The site on IscA, an iron-binding Fe-S cluster assembly protein from Actinomycetes, posed a mixed chemical problem. Hydrophobic side chains on its strands sat beside charged helix residues, an acidic loop and a glutamine-rich tail, so an antibody had to cover greasy surface without stranding polar groups.

Target sequence: MLVFTPTAIEVVRTITSAEGVPDGSGLRIAATTDGGQPGALEMSITPGPEEDDQVLAGEGTHVFLDPLAAVYLDDKILDAEVTDDGQVAFALGEQQQDQTPEAQA

Starting antibody Fv: VH: EVQLVQSGAEVKKPGSSVKVSCKASGGTFSEFFISWVRQAPGQGLEWMGVIDVFFSTTNYAQKFQGRVTITADESTSTAYMELSSLRSEDTAVYYCARVNPEALSSFAFHYWGQGTLVTVSS VL: NFMLTQPHSVSESPGKTVTISCTRSSGSITSSYVQWYQQRPGSAPTTVIYDDNKRPSGVPDRFSGSIDSSSNSASLTISGLKTEDEADYYCQSYDVSNAEMVFGGGTKLTVL

Predicted starting complex, target first:
């Protein structure tokens, strides 16, 4: 299953509950068909899920995964960082120990 | 500090179901991952499944898929494990355990409940 | 799926050193962290090593963990053995491909 760090949960909560964002909005993560690579992901704030999305919900926080994204992300960790200038950066890591460089924060 | 307190021992007949509770105190329950691990008499530890409490998402060991249901109730800070279609070989001590959130990638169990004996006999 | 294989039992005298092995049957031992748990009779397990070689607070430094890539195994080493170390010991790792936690079969340590 996709794992979120505590920081990632707080970031998603913050961006989906901002002023002007409709109630029930969530972070939607979709796999693009661009280049056929499973790791090509698109993230956006949407007012609700698409028909076949997996819906993750907790404490009013929502994440929507399209079916391809749900399969690709099943072995990943989603992390987030708020930079010194207040910008948000998401990073994907592997749930396994491996010898590749660590995910960028 | 995190503490996990489980429900009391149960005696069940074959074909019935059992639901074991695991009440957490300390920490922020909505951020917990709670695993269930069982141990038959004289046997080793066997992982059954895990719940991400925040999103209520679960993973089950293939052996228990279709018979185990893991849930959580945030209002009571309690996780549950239900095992259906009980057989005599399901006689075991059932433990809940919390994954250390600082080491999510390791999936280490730093906090364990005291265990719940479930006896399945005719 | 992979298995983690441990010796069924080991024994050693007080004050000596023992090593308990944990061999992974398929895929690399380095692909996931290895944890070690101690279980005394009638008690819940407790963590003695996590993330291959780290000790939780309160675990004495005579407990150490290591990884050997060439034998595809992890090891728990207990030096300066005490009678209170007599327990069952389990290794554990995560199978990312099947989303399962895997335990070794357990090793009974006897301190003679």
């Amino acid at each position: 299953m996709l794992v979120f760090t505590p920081t990632a949960i707080e970031v998603v909560r913050t961006i989906t509950s901002a002023e002007g964002v409709p109630d029930g909005s969530g972070l939607r993560i979709a796999a693009t068909t661009d280049g056929g690579q499973p790791g090509a992901l698109e993230m956006s704030i949407t007012p609700g899920p698409e028909e076949d999305d997996q819906v993750l919900a907790g404490e009013g926080t929502h994440v929507f995964l399209d079916p391809l994204a749900a399969v690709y992300l099943d072995d990943k960790i989603l992390d987030a960082e708020v930079t010194d200038d207040g910008q948000v950066a998401f990073a994907l890591g592997e749930q396994q120990q491996d010898q590749t460089p660590e995910a960028q924060a | 500090e995190v503490q996990l307190v489980q429900s009391g021992a149960e005696v069940k007949k074959p074909g019935s179901s059992v639901k074991v509770s695991c009440k957490a105190s300390g920490g922020t329950f909505s951020e917990f991952f709670i695993s269930w691990v069982r141990q038959a008499p004289g046997q080793g530890l066997e992982w059954m499944g895990v719940i991400d409490v925040f999103f209520s998402t679960t993973n089950y060991a293939q052996k228990f898929q279709g018979r185990v249901t893991i849930t959580a109730d945030e209002s009571t800070s309690t996780a549950y494990m239900e095992l259906s279609s009980l057989r005599s070989e399901d006689t075991a001590v059932y433990y809940c355990a919390r994954v250390n959130p600082e080491a999510l990638s390791s999936f280490a169990f730093h906090y364990w409940g005291q265990g719940t004996l479930v006896t399945v006999s005719s | 799926n992979f298995m983690l294989t441990q010796p069924h039992s080991v024994s050693e005298s007080p004050g000596k050193t023992v090593t308990i092995s944990c061999t992974r049957s398929s895929g690399s031992i380095t692909s996931s962290y290895v944890q070690w748990y101690q279980q005394r009779p009638g008690s819940a397990p407790t963590t003695v090593i996590y993330d291959d070689n780290k000790r939780p607070s309160g675990v004495p430094d005579r407990f150490s963990g290591s990884i050997d890539s060439s034998s595809n195994s992890a090891s728990l080493t207990i030096s300066g053995l005490k009678t209170e170390d007599e327990a069952d010991y389990y290794c554990q790792s995560y199978d990312v491909s099947n989303a399962e936690m895997v335990f070794g079969g357990g090793t009974k340590l006897t301190v003679l």

All structures and binding effects described here were computed, not measured. Numbering is sequential along each chain, and each round was compared with the parent, the best design up to that point.

## Round 1: Light-chain S32H

Light-chain S32H replaced a CDR-L1 serine that had no steady contact with the target. Predicted binding was stronger, and the variant became the parent. The histidine hydrogen-bonded to the backbone of target Gln95 and lay against Gln96, while a shift in pose brought heavy-chain Phe107 onto target Val3. The longer reach probably helped.

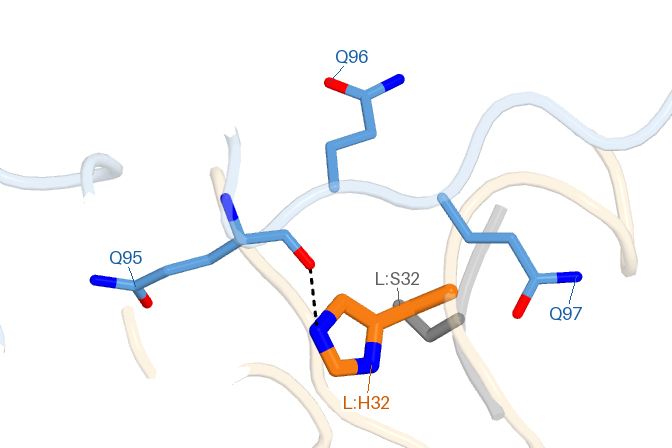
Light-chain S32H, old side chain gray and new orange, with target Gln95, Gln96 and Gln97 in blue. Only one of the repeated predictions is pictured each time, with dashes for its possible hydrogen bonds; the description keeps to bonds found in a majority of the models.

## Round 2: Heavy-chain S30R

In CDR-H1, heavy-chain S30R removed a serine that hydrogen-bonded to target Glu59. Predicted binding was far weaker. The pose shifted and the arginine sat near target Arg13, apparently trading a hydrogen bond for charge repulsion.

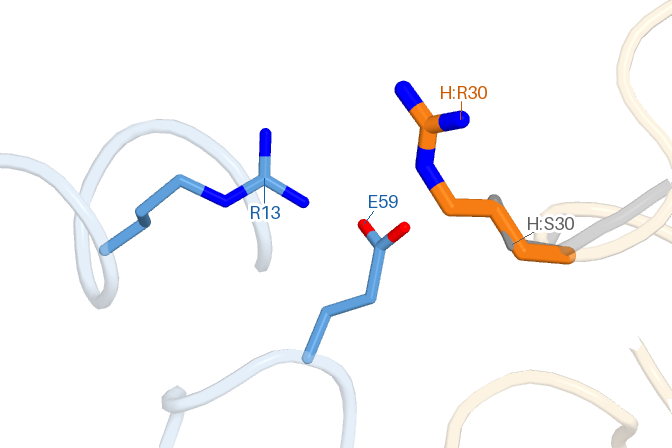
Heavy-chain S30R with target Arg13 and Glu59.

## Round 3: Three hydrophobic positions

Heavy-chain F54I, L104Y and F107E came with light-chain T30N. Heavy-chain Phe54 in CDR-H2 had covered target Ile9, Gly58, Glu59 and Thr61. Both CDR-H3 residues had touched target Val3, while the threonine only grazed the tail.

Predicted binding was much weaker, and no reliable pose emerged. Putting a charge against valine was one plausible cost among four simultaneous changes.

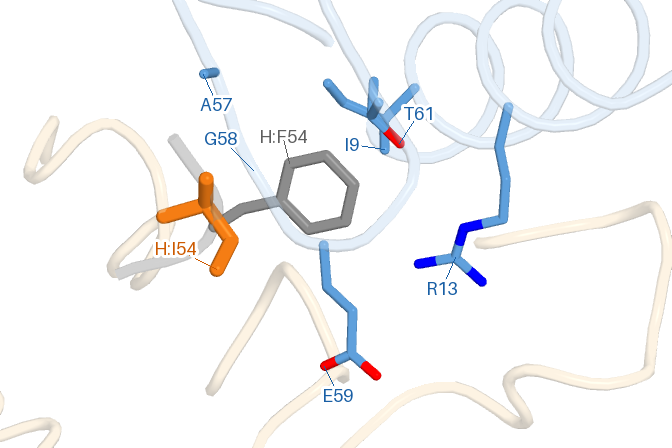
Heavy-chain F54I with target Ile9, Gly58, Glu59 and Thr61.

## Round 4: Along the tail

Heavy-chain S105Y joined light-chain T30G, H32R and V96P. The serine and histidine had engaged target Gln95, the threonine had brushed Gln97 and Gln99, and the valine had rested on Asp75.

The combination weakened predicted binding. The tyrosine reached target Ile77 and the arginine kept the Gln95 backbone bond, but the proline scarcely met Asp75. No single mutation could be blamed.

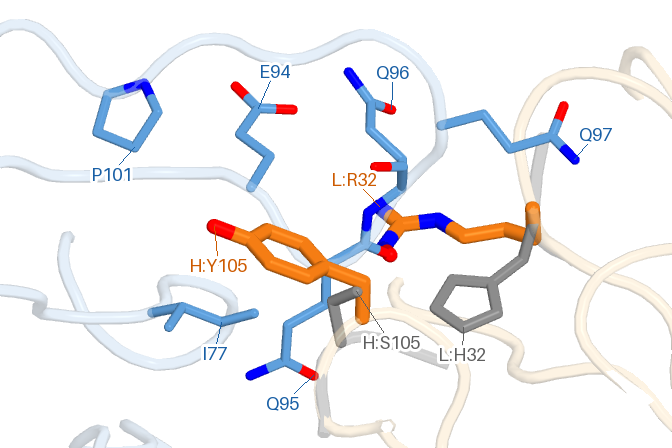
Light-chain H32R and heavy-chain S105Y with target Ile77, Gln95 and Gln96.

## Round 5: Light-chain H32R

Light-chain H32R alone replaced the histidine bonded to target Gln95. Predicted binding became far weaker. The arginine lay against target Gln95 and Gln96 without that hydrogen bond, which may explain the loss. Its companions in round 4 had apparently softened the damage.

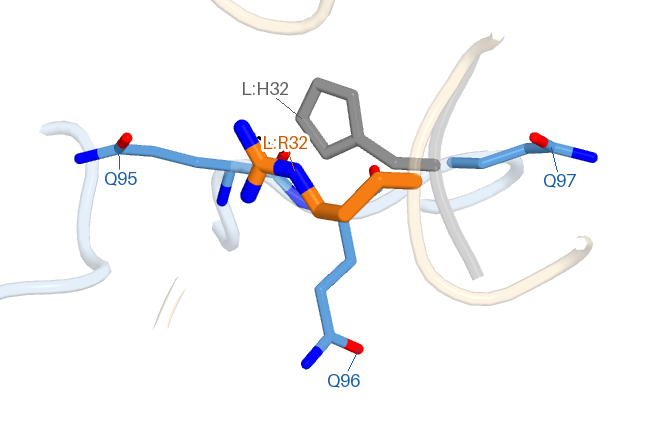
Light-chain H32R with target Gln95, Gln96 and Gln97.

## Round 6: Light-chain S31Y

Light-chain S31Y altered a CDR-L1 serine whose backbone hydrogen-bonded to that of target Gln97. The result was much weaker predicted binding, with no trustworthy pose. A bulky ring may have kept the two backbones apart.

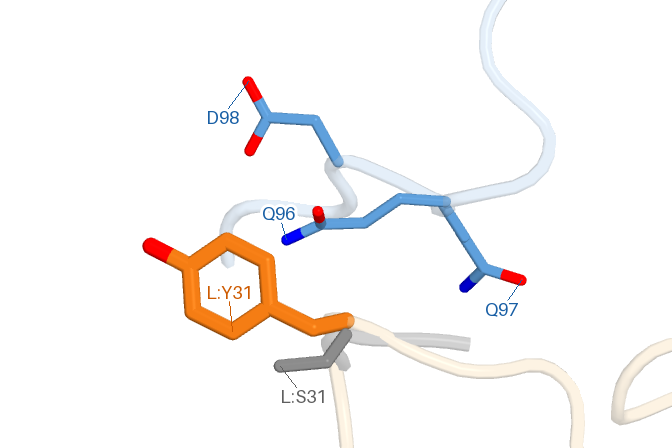
Light-chain S31Y, laid onto the parent's pose, with target Gln96, Gln97 and Asp98.

## Round 7: The CDR-H2 phenylalanines

Heavy-chain E31F, F54Y and F55N accompanied light-chain H32Q. The glutamate had touched target Pro6 and the histidine the tail, while the phenylalanines covered a patch including target Phe4, Ile9 and Leu56 through Glu59.

Predicted binding was far weaker. The antibody adopted a different pose, with the new phenylalanine and tyrosine against target Arg13, the asparagine barely engaged, and the glutamine bonded to the backbone of target Asp53 and Val55. Losing the hydrophobic ring of heavy-chain Phe55 plausibly contributed.

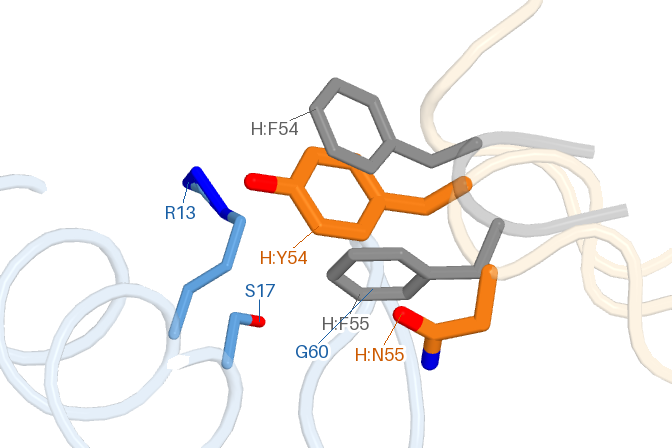
Heavy-chain F54Y and F55N, with the parent laid onto the new pose, near target Arg13, Ser17 and Gly60.

## Round 8: Heavy-chain D52Q

Heavy-chain D52Q changed a CDR-H2 aspartate that had no consistent target partner. Predicted binding strengthened, and the mutation was carried forward. The glutamine lay against target Met1 and hydrogen-bonded to the backbone of Leu2 and Phe4, while heavy-chain Thr57 also met target Met1. A longer, neutral amide that both donates and accepts hydrogen bonds probably suited this exposed backbone.

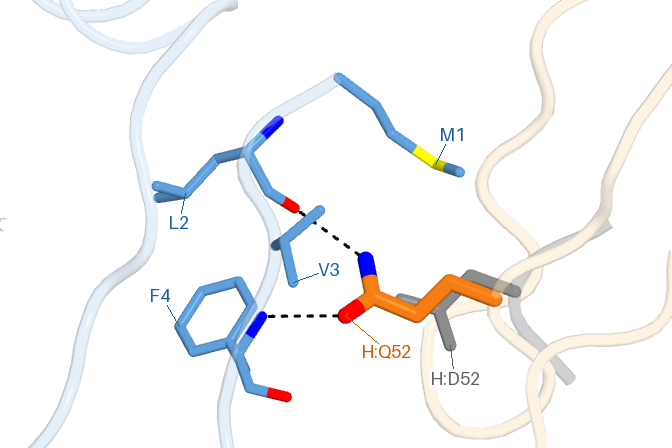
Heavy-chain D52Q with target Met1 through Phe4.

## Round 9: Across the heavy-chain loops

Heavy-chain S30K, F33L, Q52N and F109L came together. Besides the glutamine's backbone bonds, heavy-chain Phe33 had covered target Met1 and Val3, and the serine had grazed target Glu59. Heavy-chain Phe109 had no steady contact.

Predicted binding weakened sharply, leaving no dependable pose. Asparagine may have been too short to preserve the bonds, or lysine may have repeated arginine's charge problem from round 2.

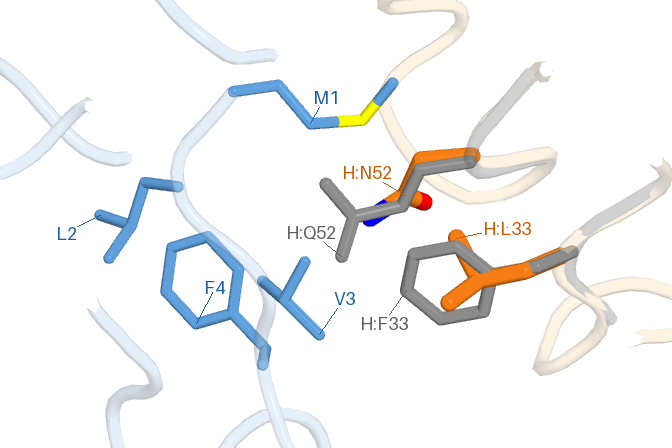
Heavy-chain Q52N and F33L with target Met1 through Phe4.

## Round 10: Light-chain A99Q

Light-chain A99Q lengthened a CDR-L3 alanine that made no regular contact. Predicted binding was about the same, so the parent stayed. The glutamine bonded to the backbone of target Met1 and Asp74 and to the Asp74 side chain, and light-chain Tyr94 bonded to target Gln95. Heavy-chain Phe33 lost target Met1, however, and the new bonds may only have repaid the cost of displacing water.

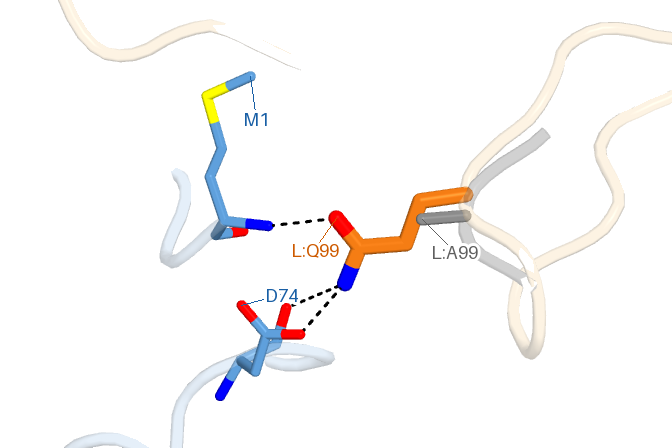
Light-chain A99Q with target Met1 and Asp74.

## Round 11: Two mutations per chain

Heavy-chain F33L and H110D were combined with light-chain H32S and A99Q. The phenylalanine had touched target Met1 and Val3, and light-chain His32 by now only skimmed Gln96 and Gln97 of the tail. The other two positions lacked steady contacts.

Predicted binding was stronger, and all four entered the parent. The leucine kept target Val3, the glutamine again bonded to Met1 and Asp74, the serine grazed Gln97, and the aspartate found no partner. Heavy-chain Glu31 gained contact with target Ile9 and Glu10, while heavy-chain Thr57 lost target Met1. These contacts did not single out a cause.

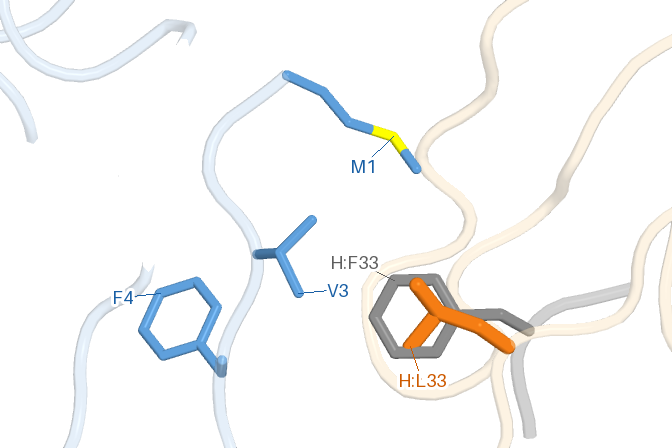
Heavy-chain F33L with target Met1, Val3 and Phe4.

## Round 12: Four loops at once

Heavy-chain L33M, F54Q and F107Y came with light-chain S31Q. Heavy-chain Leu33 and Phe107 had shared target Val3, heavy-chain Phe54 had spanned the target's helix and Glu59 loop, and the serine had bonded to target Gln97.

Much weaker predicted binding followed. Packing on target Val3 loosened as the tyrosine bonded to the Met1 backbone instead, and heavy-chain Gln54 kept only target Ile9. Backbone bonds to target Gln97 and Leu2 disappeared. The losses probably added up.

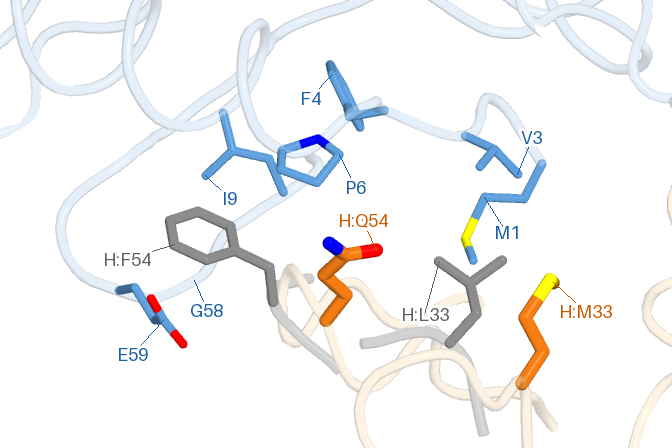
Heavy-chain F54Q and L33M with target Met1, Val3, Ile9 and Glu59.

## Round 13: Heavy-chain E31V

Heavy-chain E31V replaced a CDR-H1 glutamate lying against target Pro6, Ile9 and the like-charged Glu10. Predicted binding hardly moved, and the parent was retained. Valine kept the first two contacts, so any relief from repulsion may have been offset by lost packing.

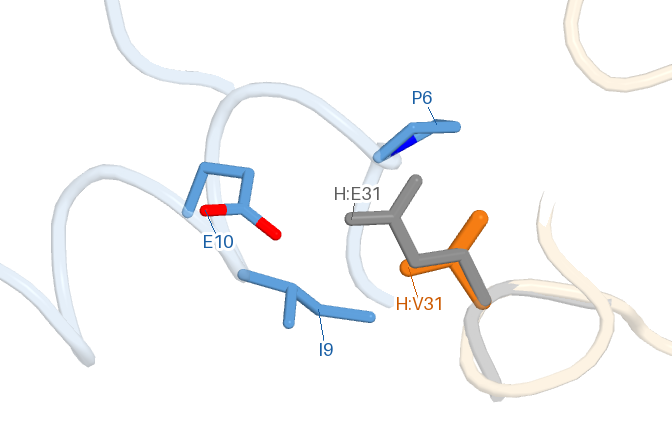
Heavy-chain E31V with target Pro6, Ile9 and Glu10.

## Round 14: Around the target's N-terminus

Heavy-chain V50M and Q52W joined light-chain S32T and Q99F. The valine had brushed target Met1 and the serine Gln97, while the two glutamines had bonded to target Met1, Leu2, Phe4 and Asp74.

Predicted binding was far weaker, and the pose could not be placed with confidence. The large rings probably crowded the site and could not replace the amides' hydrogen bonds.

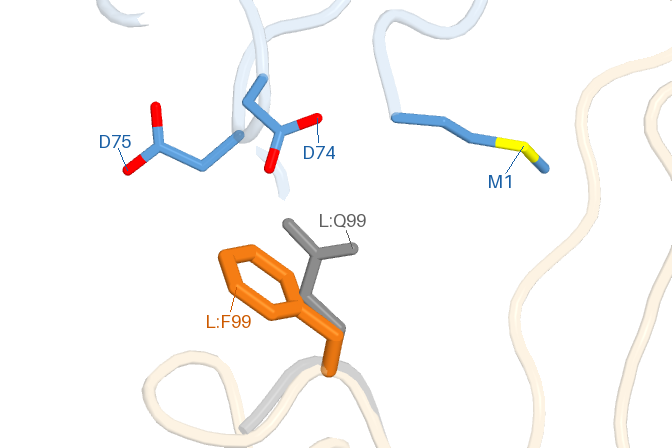
Light-chain Q99F, laid onto the parent's pose, with target Met1, Asp74 and Asp75.

## Round 15: CDR-H3 and the light-chain loops

Heavy-chain L104I accompanied light-chain S31K, D52A and Y94W. The leucine had covered target Val3, Thr5 and Ile77. Along the target's tail, the serine had bonded to Gln97, the aspartate had grazed it, and the tyrosine had rested on Gln95.

Predicted binding was essentially unchanged, and none was kept. Isoleucine preserved the packing and lysine the backbone bond, while alanine barely reached the tail. The tryptophan and light-chain Gln99 bonded to target Gln95, perhaps balancing lost bonds to target Asp74.

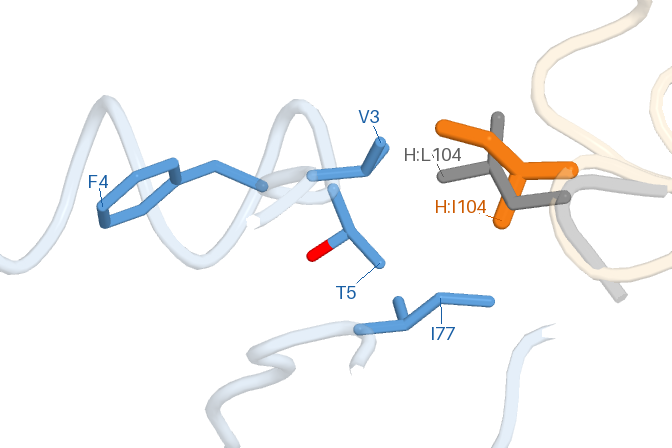
Heavy-chain L104I with target Val3, Thr5 and Ile77.

## Round 16: Heavy-chain F54Q

Heavy-chain F54Q alone removed the ring covering target Ile9, Arg13, Gly58, Glu59 and Thr61. Predicted binding held level, and the parent stood. Glutamine retained target Ile9 and hydrogen-bonded to Arg13 and the Gly58 backbone, apparently compensating for lost packing. This mutation by itself therefore did not explain round 12.

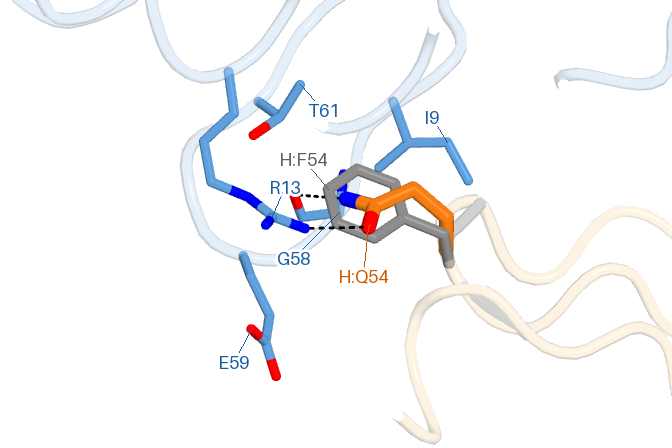
Heavy-chain F54Q with target Ile9, Arg13 and Gly58.

## Round 17: Heavy-chain S105N

Heavy-chain S105N changed a CDR-H3 serine bonded to the backbone of target Glu94 and Gln96. With predicted binding about equal, the parent remained. Asparagine made only glancing contacts, suggesting that those bonds contributed little net strength.

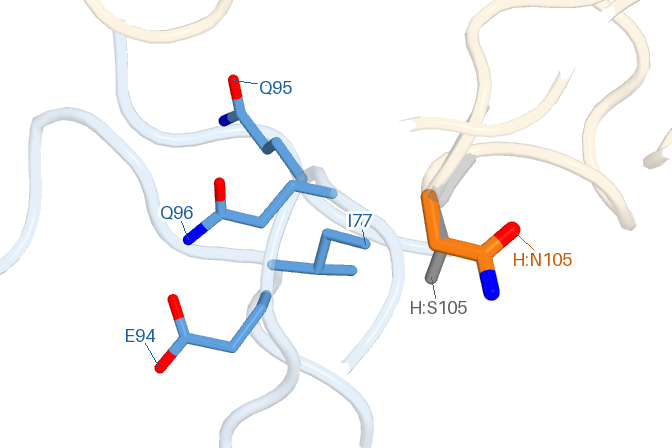
Heavy-chain S105N with target Ile77, Glu94, Gln95 and Gln96.

## Round 18: Heavy-chain E31Y

Heavy-chain E31Y again replaced the glutamate beside target Pro6, Ile9 and Glu10. There was no clear change in predicted binding, and the mutation was not kept. Tyrosine touched all three and hydrogen-bonded to target Glu10, so the original repulsion was probably mild.

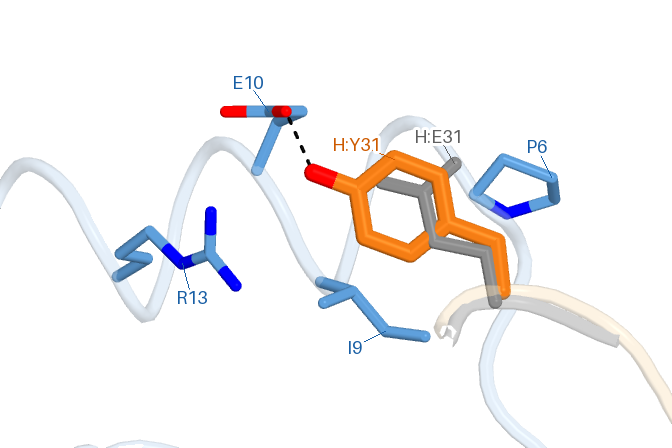
Heavy-chain E31Y with target Pro6, Ile9, Glu10 and Arg13.

## What the predictions favored

The best design came from round 11, with far stronger predicted binding than the start. It carried heavy-chain F33L, D52Q and H110D and light-chain A99Q, with light-chain position 32 back at serine.

Final sequence: VH: EVQLVQSGAEVKKPGSSVKVSCKASGGTFSEFLISWVRQAPGQGLEWMGVIQVFFSTTNYAQKFQGRVTITADESTSTAYMELSSLRSEDTAVYYCARVNPEALSSFAFDYWGQGTLVTVSS VL: NFMLTQPHSVSESPGKTVTISCTRSSGSITSSYVQWYQQRPGSAPTTVIYDDNKRPSGVPDRFSGSIDSSSNSASLTISGLKTEDEADYYCQSYDVSNQEMVFGGGTKLTVL

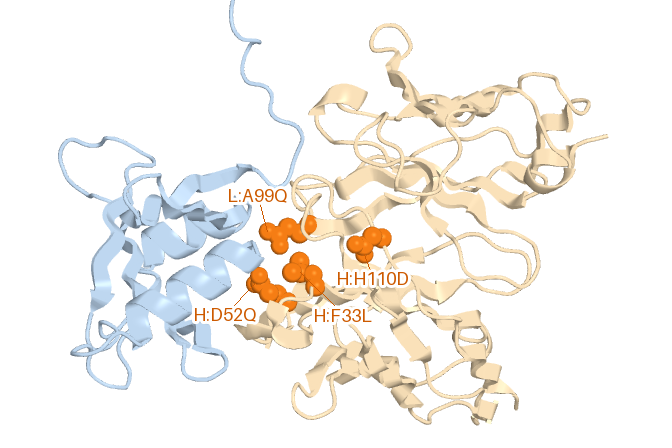
The final complex, target pale blue and antibody pale orange, with side chains that differ from the start as orange spheres.

The predictions favored a hydrophobic center bordered by hydrogen bonds to the target's backbone. Heavy-chain Leu33, Leu104 and Phe107 surrounded target Val3, and heavy-chain Phe55 covered target Phe4 and Leu56. Glutamine at heavy-chain 52, bonded to target Leu2 and Phe4, was the one retained mutation that helped alone. Light-chain Gln99 bridged target Met1 and Asp74 but was neutral by itself. At light-chain 31, serine or lysine preserved the backbone bond to target Gln97.

Heavy-chain 31 accepted glutamate, valine or tyrosine, 54 accepted glutamine, and 105 asparagine. The predictions disfavored arginine at heavy-chain 30 or light-chain 32 and tyrosine at light-chain 31. Less certainly, because the evidence came from combinations, they also argued against polar replacements for heavy-chain Phe55 or Phe107 and against shortening or enlarging heavy-chain Gln52.